Mutating a nanobody against a lumazine-binding protein

The target is a lumazine-binding protein, or possibly one domain of it, from an unclassified Mesorhizobium: MRAAFHPRASIIGNFQGAVEWLSVDAYVGEVMGAGLPPNTSPNWTVASLDITGDAATVKVEDEFGTTRFTDYLSLLKIAGEWKIVIKLYHLHH

The starting nanobody, numbered sequentially rather than by an antibody scheme, is: QVQLVESGGGLVQAGGSLRLSCAASGRTDSIMSMGWFRQAPGKEREFVAVVFWRSGVTDYAHSVKGRFTISRDNAKNTVYLQMNSLKPEDTAVYYCAVKAWDDYGRLQAYWGQGTQVTVSS

Folding the sequences together gives this model.
């Protein structure tokens, strides 16, 4: 998970009325510390993908526990590898 | 599910220090993170600091980095905010926040009632 992110990437979203703007280290700490509830099935699908040269945007629908997110990823290809530079999320109710 | 008790606010002169505390009770085995937000009159609530409960990783708003330090005591389910070099613009109601799983397996935010911090020039 950390390897997919640029070290200076930001993870941004509104969590129940509070805007988060996290570093990669903070985000990985949150995910690694969360634990998954029973019967969790890690699911995600790519809803859209748009690539121009070394830049891309990806819309992902995913679940974390029983909580669902829509993610908008911005990526840059650096040294032959695609790195996420922004993850903007929407928390579904 | 998670109840929060805040303390430590007050009036302090610019350049001074305060230490806020927030103790969590209830379903504390489900805590993912604890932190602080603040709201000045006429402004939106803004992020101040967070600590992720199992990893110990911290993060800060740019405006407080280097002056504020968040810390935790996992045995007491308590988070602290050490606020140094306080400025009048730090004046706000400070809210403790917890992100935790609820009884239905959903990730929820829980909020304290807030504690007033007033920094006089």
């Amino acid at each position: 998970m950390r390897a997919a992110f640029h070290p200076r990437a930001s993870i941004i979203g509104n969590f129940q009325g509070a805007v988060e703007w996290l570093s990669v280290d903070a985000y990985v700490g949150e995910v690694m510390g969360a634990g998954l509830p029973p019967n969790t099935s890690p699911n995600w699908t790519v809803a859209s993908l748009d690539i121009t040269g070394d830049a891309a945007t990806v819309k992902v629908e995913d679940e974390f526990g029983t909580t669902r997110f829509t993610d908008y990823l911005s990526l840059l290809k650096i040294a032959g590898e695609w790195k996420i530079v922004i993850k903007l999320y929407h928390l579904h109710h | 599910q998670v109840q929060l008790v805040e303390s430590g606010g007050g009036l302090v002169q610019a350049g001074g220090s305060l230490r806020l505390s927030c103790a969590a009770s209830g379903r504390t085995d489900s805590i993912m993170s604890m932190g602080w937000f603040r709201q000045a009159p006429g402004k939106e609530r803004e992020f101040v600091a967070v600590v992720f409960w199992r990893s110990g990783v911290t993060d800060y708003a740019h405006s407080v980095k280097g002056r504020f330090t968040i810390s935790r005591d996992n045995a007491k389910n308590t988070v602290y905010l050490q606020m140094n070099s306080l400025k009048p613009e730090d004046t706000a109601v400070y809210y403790c926040a917890v992100k935790a799983w609820d009884d239905y397996g959903r990730l929820q935010a829980y909020w304290g009632q807030g504690t007033q911090v007033t920094v006089s020039s």

Every structure and every effect on binding described here comes from computation, not experiment.

What does F52I/D59F/G105N/L107I do to the starting nanobody? Predicted affinity is about unchanged, so the start remains the incumbent, the best design so far. In CDR2, I52 loses target A26, and F59 cannot make the aspartate's hydrogen bonds to target S23. In CDR3, N105 adds contact with target P37, while I107 nestles against target F64 and T67. Gains and losses may cancel.

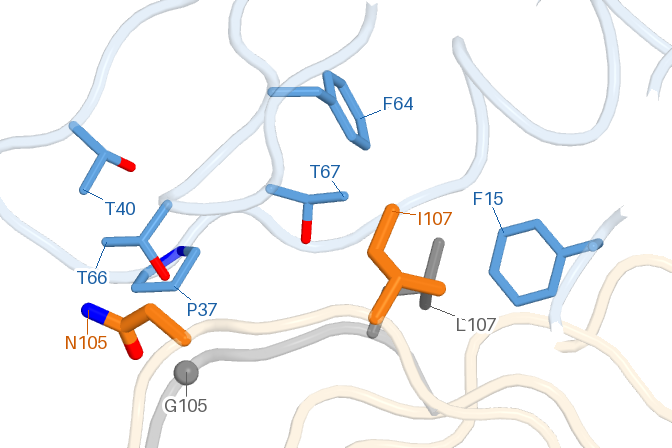
L107I and G105N near target F15, P37, F64, T66 and T67, with old side chains gray, new ones orange and target residues blue. Here and below, any dashes link polar atoms that lie close in one sampled model; the text counts only contacts that most of the models share.

How does F52A/D59Y/K99M fare? It comes out behind in the prediction and is dropped. It cannot be placed reliably, so only the old contacts offer clues. F52 lay against the target helix at A26, G29 and E30, D59 bonded to target S23, and K99 in CDR3 formed salt bridges with target E20 and E30. Neutral methionine cannot replace that charge pairing, though any of the mutations could be responsible.

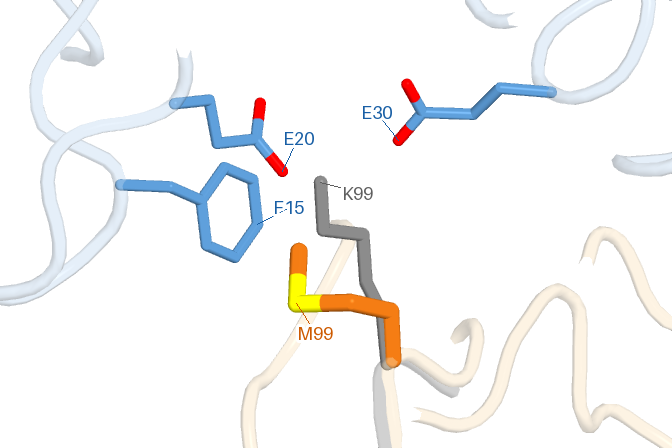
K99M, laid onto the earlier design's pose, with target F15, E20 and E30.

What about M32Y/S55R/Y104D/G105D? This variant is predicted to stabilize the complex and becomes the incumbent. In CDR1, Y32 keeps the methionine's contact with target E30 and trades target A34 for F64, a natural partner for an aromatic ring. R55 reaches target G33, the backbone of D104 bonds to target T66, and D105 adds contact with target P37. No single mutation can be given the credit.

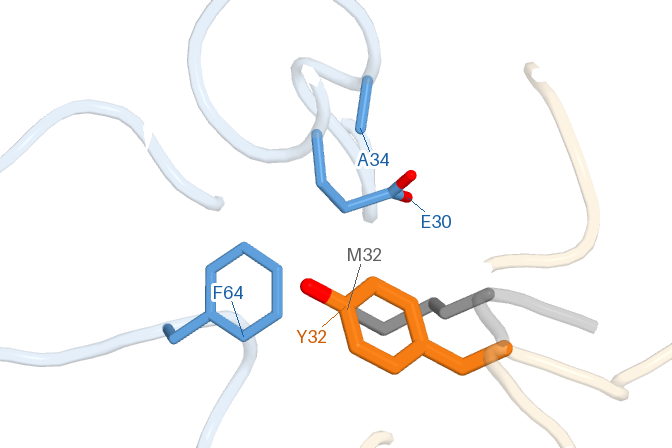
M32Y with target E30, A34 and F64.

How does CDR3 respond to D105S/L107P? The pair is computed to be unfavorable and is discarded, with no dependable placement to inspect. D105 touched target P37 and bonded to target T66, while L107 lay against target F15 and F64 and bonded through its backbone to target T67. Proline lacks a backbone NH and restricts the chain's shape, so it may disrupt this arrangement.

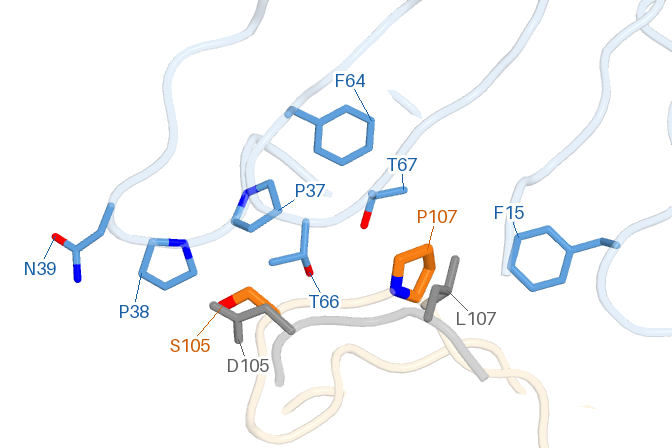
L107P and D105S with target F15, P37, F64, T66 and T67.

What follows from V57S/R106Y? Predicted affinity increases, and both mutations are carried forward. S57 touches target A26, as valine did. R106 bonded to the backbone of target H92 and H93; Y106 still engages both, while adding contact with target T67 and a backbone hydrogen bond to target T66. A flat ring with a polar tip plausibly suits this site, though it is not tested alone.

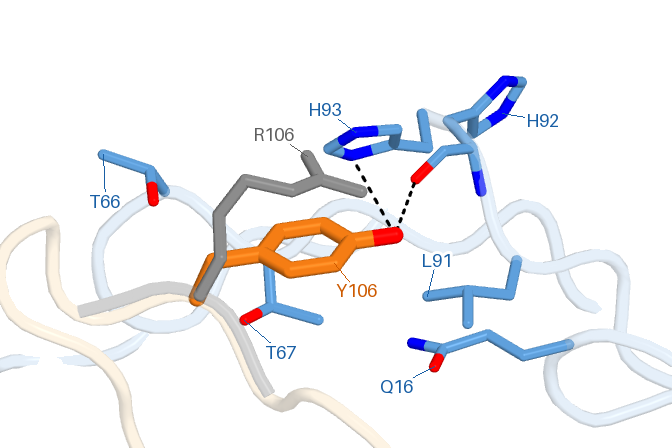
R106Y with target T66, T67, H92 and H93.

Does A109M, further along CDR3, make a difference? The prediction is essentially level, and the incumbent stays. Like alanine, methionine touches target F15 and bonds through its backbone to target Q16. The longer side chain finds no new partner.

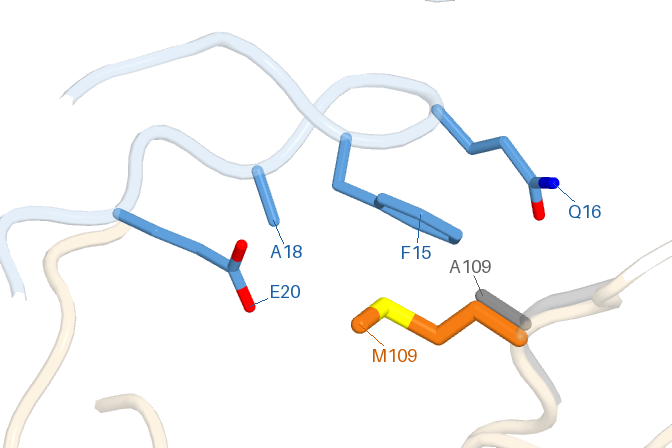
A109M with target F15, Q16, A18 and E20.

And Q108Y, next door? It comes out ahead in the prediction and is kept. The local contacts do not explain why: glutamine made a hydrogen bond to target Q16, whereas tyrosine only grazes it. Elsewhere, binder Y32 and W101 regain contact with target F64, so the benefit may be indirect.

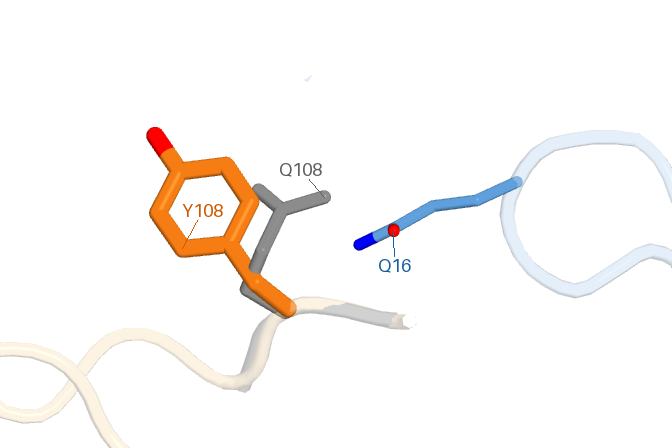
Q108Y with target Q16.

What is the effect of F52Y/T58L/A109M? Predicted affinity holds roughly steady, leaving the incumbent in place. Y52 meets target A26 and E30 just as phenylalanine did, position 58 remains at the fringe of the interface, and M109 stays against target F15. Binder R54 and R55 gain hydrogen bonds to the backbone of target G29, but Y32 loses contacts.

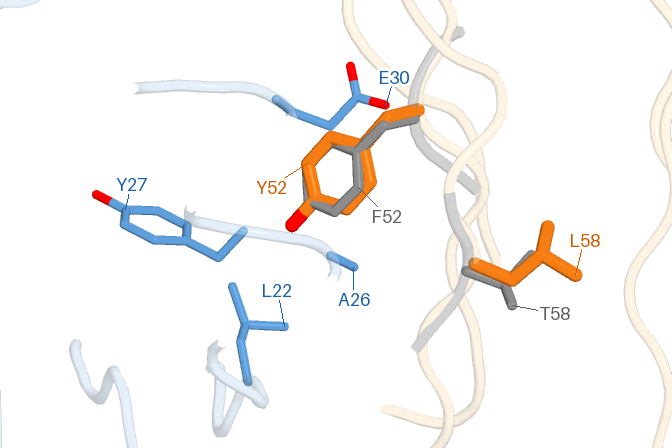
F52Y and T58L with target L22, A26, Y27 and E30.

What happens with Y106R/Y108Q, which restores two starting residues? It is predicted to destabilize the complex greatly and is set aside. Q108 recovers its hydrogen bond to target Q16, but R106 only brushes target T66 and T67, losing the tyrosine's hold on target H92 and H93. That recovered bond evidently cannot make up for giving up the tyrosines.

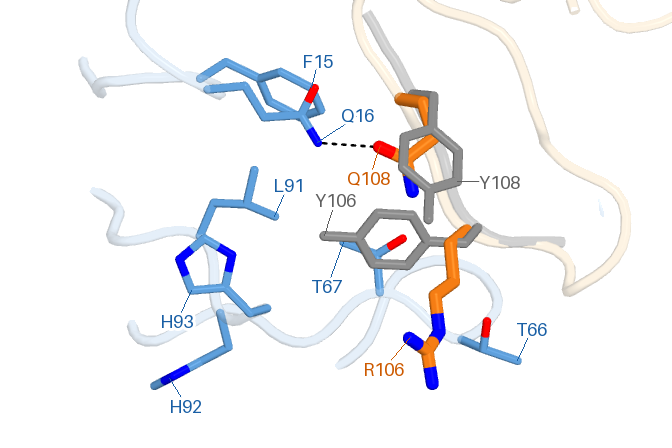
Y106R and Y108Q with target Q16, T66, T67, H92 and H93.

How does R55T/S57T/Y106R/Y108Q compare with the incumbent? It falls far behind in the prediction and is not kept. The CDR3 contacts change as in the previous variant, and both threonines sit loosely, giving up R55's contacts with target G29 and A34 and S57's with target A26. Since the CDR3 pair already produced a large drop, the threonines' share is unclear.

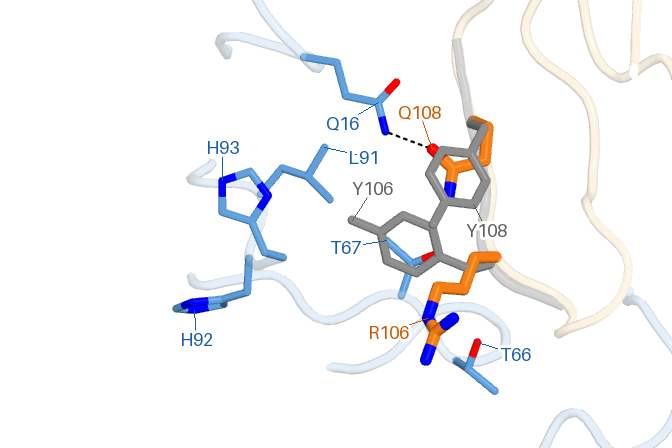
Y106R and Y108Q with target Q16, T66, T67, L91, H92 and H93.

What does L107Y do on its own? Predicted affinity decreases sharply, so leucine stays. Leucine fitted against target F15 and F64, with backbone hydrogen bonds to target Q16 and T67. The tyrosine variant has no trustworthy placement, but its ring is probably too bulky for this hydrophobic site. That would fit the earlier isoleucine, similar in size to leucine, keeping these contacts.

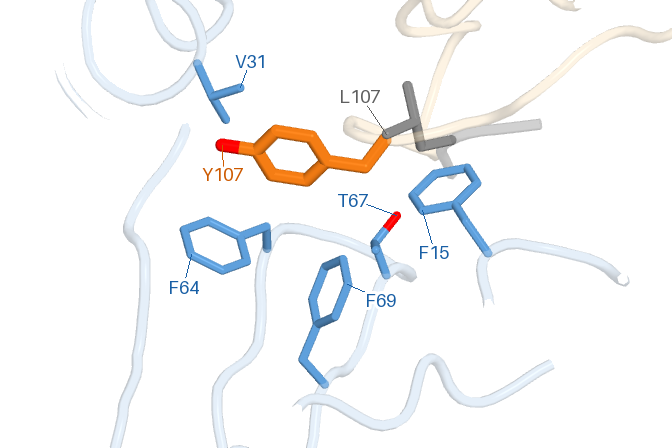
L107Y with target F15, V31, F64, T67 and F69.

Where does F52H/D104Y/Y108N land? It is computed to be strongly unfavorable and is dropped. The smaller, more polar H52 keeps target E30 but loses A26. Y104 retains the backbone bond to target T66, and N108 forms a hydrogen bond to target Q16. Again, such a bond accompanies a poorer result, although the cause is not isolated.

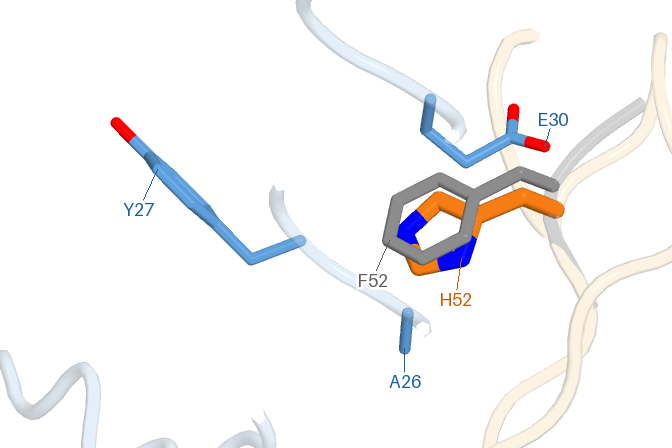
F52H with target A26, Y27 and E30.

What comes of Y32E/D59L/D105K/Y106W? The prediction puts it far behind the incumbent, which stands. With no settled placement, the reasons are guesses. E32 replaces a ring that touched target E30 and F64 with a charge that could repel the glutamate. L59 cannot make the side-chain bonds to target S23, K105 reverses the charge beside target P37, and W106 lacks the tyrosine's hydroxyl.

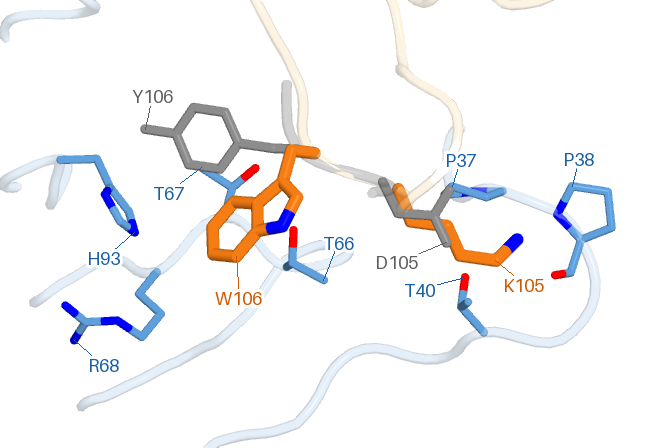
Y106W and D105K, laid onto the earlier design's pose, with target P37, T66, T67 and H93.

What is the result of F52I/T58I/Y106H? A large destabilization is predicted, and the variant is discarded. Its position on the target is uncertain. Isoleucine removes the ring that lay against target A26 and E30, and histidine may be too short to span target T67, H92 and H93 as Y106 did. T58 had little contact to lose.

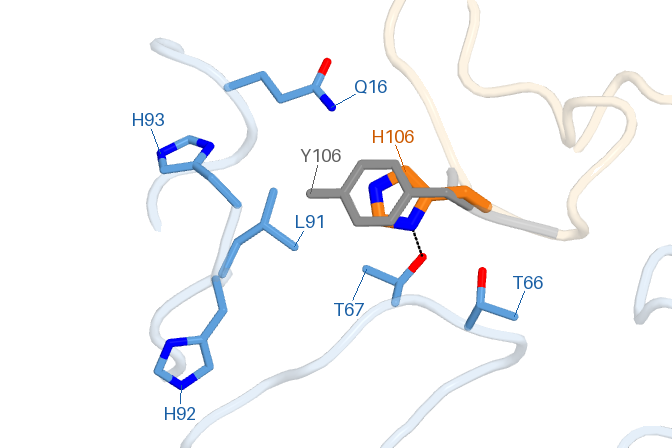
Y106H with target T66, T67, H92 and H93.

How does A109Y fare? Predicted affinity decreases, and the incumbent is retained. Tyrosine keeps the alanine's contact with target F15 and backbone bond to target Q16, and adds contact with target A18 and a hydrogen bond to target E20. Meanwhile, binder Y32 loses target E30 and G35. The ring may shift the binder at a cost, but the contacts give no clear explanation.

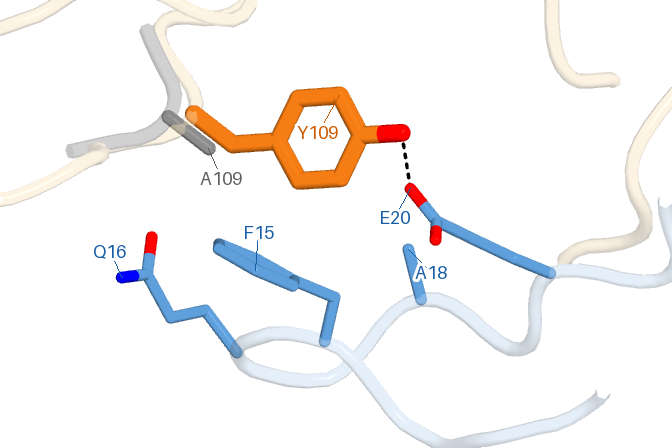
A109Y with target F15, Q16, A18 and E20.

What does F52Y/W53R/A109M bring? It is computed to be favorable and becomes the incumbent. Y52 and M109 keep the main contacts of their predecessors, and neither tryptophan nor arginine at 53 touches the target consistently. Neighboring R54, however, gains target G35 and L36, and R55 gains target E30. W53R may help by reshaping CDR2, since F52Y/T58L/A109M was neutral, although that comparison also differs at 58.

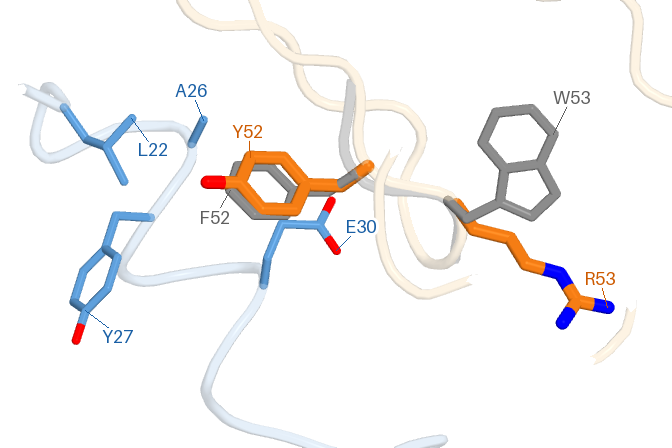
F52Y and W53R with target L22, A26, Y27 and E30.

What about Y32M/W101V/D105Q/Y108N? Predicted affinity decreases steeply, and none of these is carried forward. No reliable arrangement emerges. W101 in CDR3 covered target P37, F64 and G65, a surface valine is probably too small to span. The variant also removes the Y32 ring from target F64, alters D105 beside target P37 and gives up Y108, so the blame cannot be assigned.

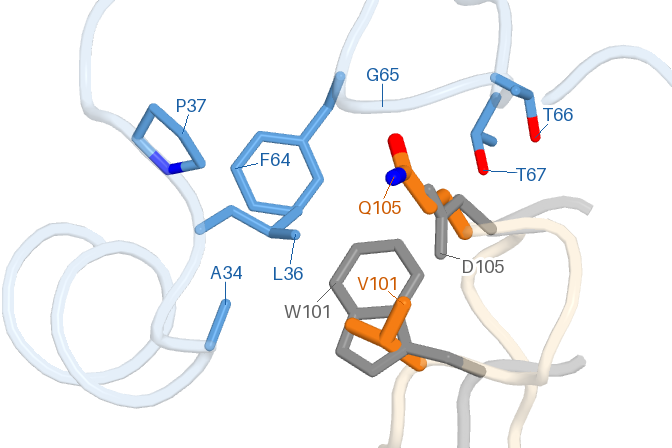
D105Q and W101V with target P37, F64, G65 and T66.

How does R54S/D105T turn out? It trails far behind in the prediction, so the incumbent stays. R54 made hydrogen bonds to the backbone of target G29, M32 and A34, a good use of arginine's reach and multiple donors, and short serine loses them. T105 adds bonds to target T66 and T67 but leaves P37. The lost arginine network is a plausible cause, though not an isolated one.

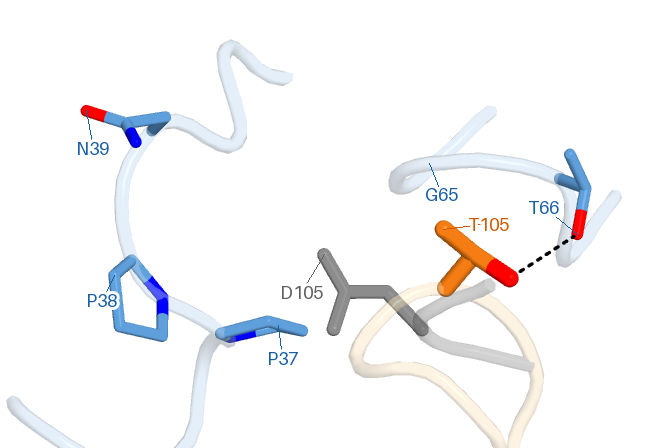
D105T with target P37, P38, N39, G65 and T66.

The best design overall carries M32Y/F52Y/W53R/S55R/V57S/Y104D/G105D/R106Y/Q108Y/A109M. It comes out far ahead of the start in the prediction, with moderate confidence in the modelled interface. Its sequence is: QVQLVESGGGLVQAGGSLRLSCAASGRTDSIYSMGWFRQAPGKEREFVAVVYRRRGSTDYAHSVKGRFTISRDNAKNTVYLQMNSLKPEDTAVYYCAVKAWDDDDYLYMYWGQGTQVTVSS

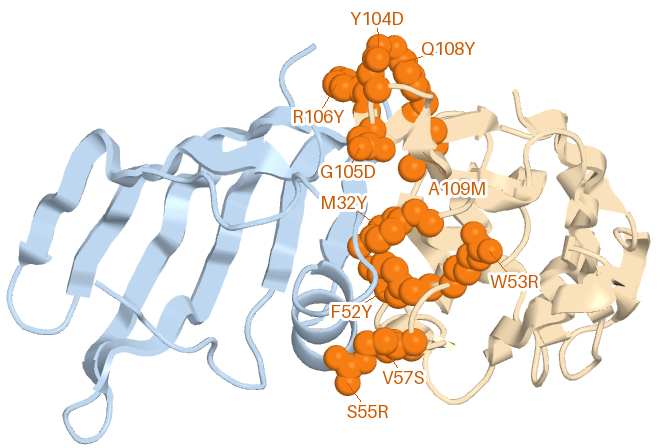
The whole final complex, with the target pale blue, the binder pale orange and side chains that differ from the start as orange spheres.

For this target, the predictions favor a CDR3 whose backbone, from 104 to 107 and at 109, bonds to target T66, T67 and Q16. They favor a compact aliphatic side chain at binder 107 against target F15 and F64, with Y32 and W101 also covering F64. The best design has tyrosine at 106, reaching target T67 and H92, aspartate at 105 beside target P37, and lysine at 99 paired with target E20. Tyrosine is preferred at 108 despite little direct contact, and alanine or methionine serves at 109.

In CDR2, the favored design sets phenylalanine or tyrosine at 52 against target A26 and E30, arginines at 54 and 55 along the target backbone around G29, serine at 57 by target E30, and aspartate at 59 bonding to target S23. Framework F37, F47 and W111 supply aromatic contact with target A18 and L22.

The clearest things to avoid, each tested alone, are tyrosine at 107 and at 109. Combined mutations also argue, less directly, against proline at 107, shrinking R54 or W101, removing the charge of K99, and replacing the tyrosines at 106 and 108. An extra hydrogen bond is not, by itself, a reason to expect tighter binding.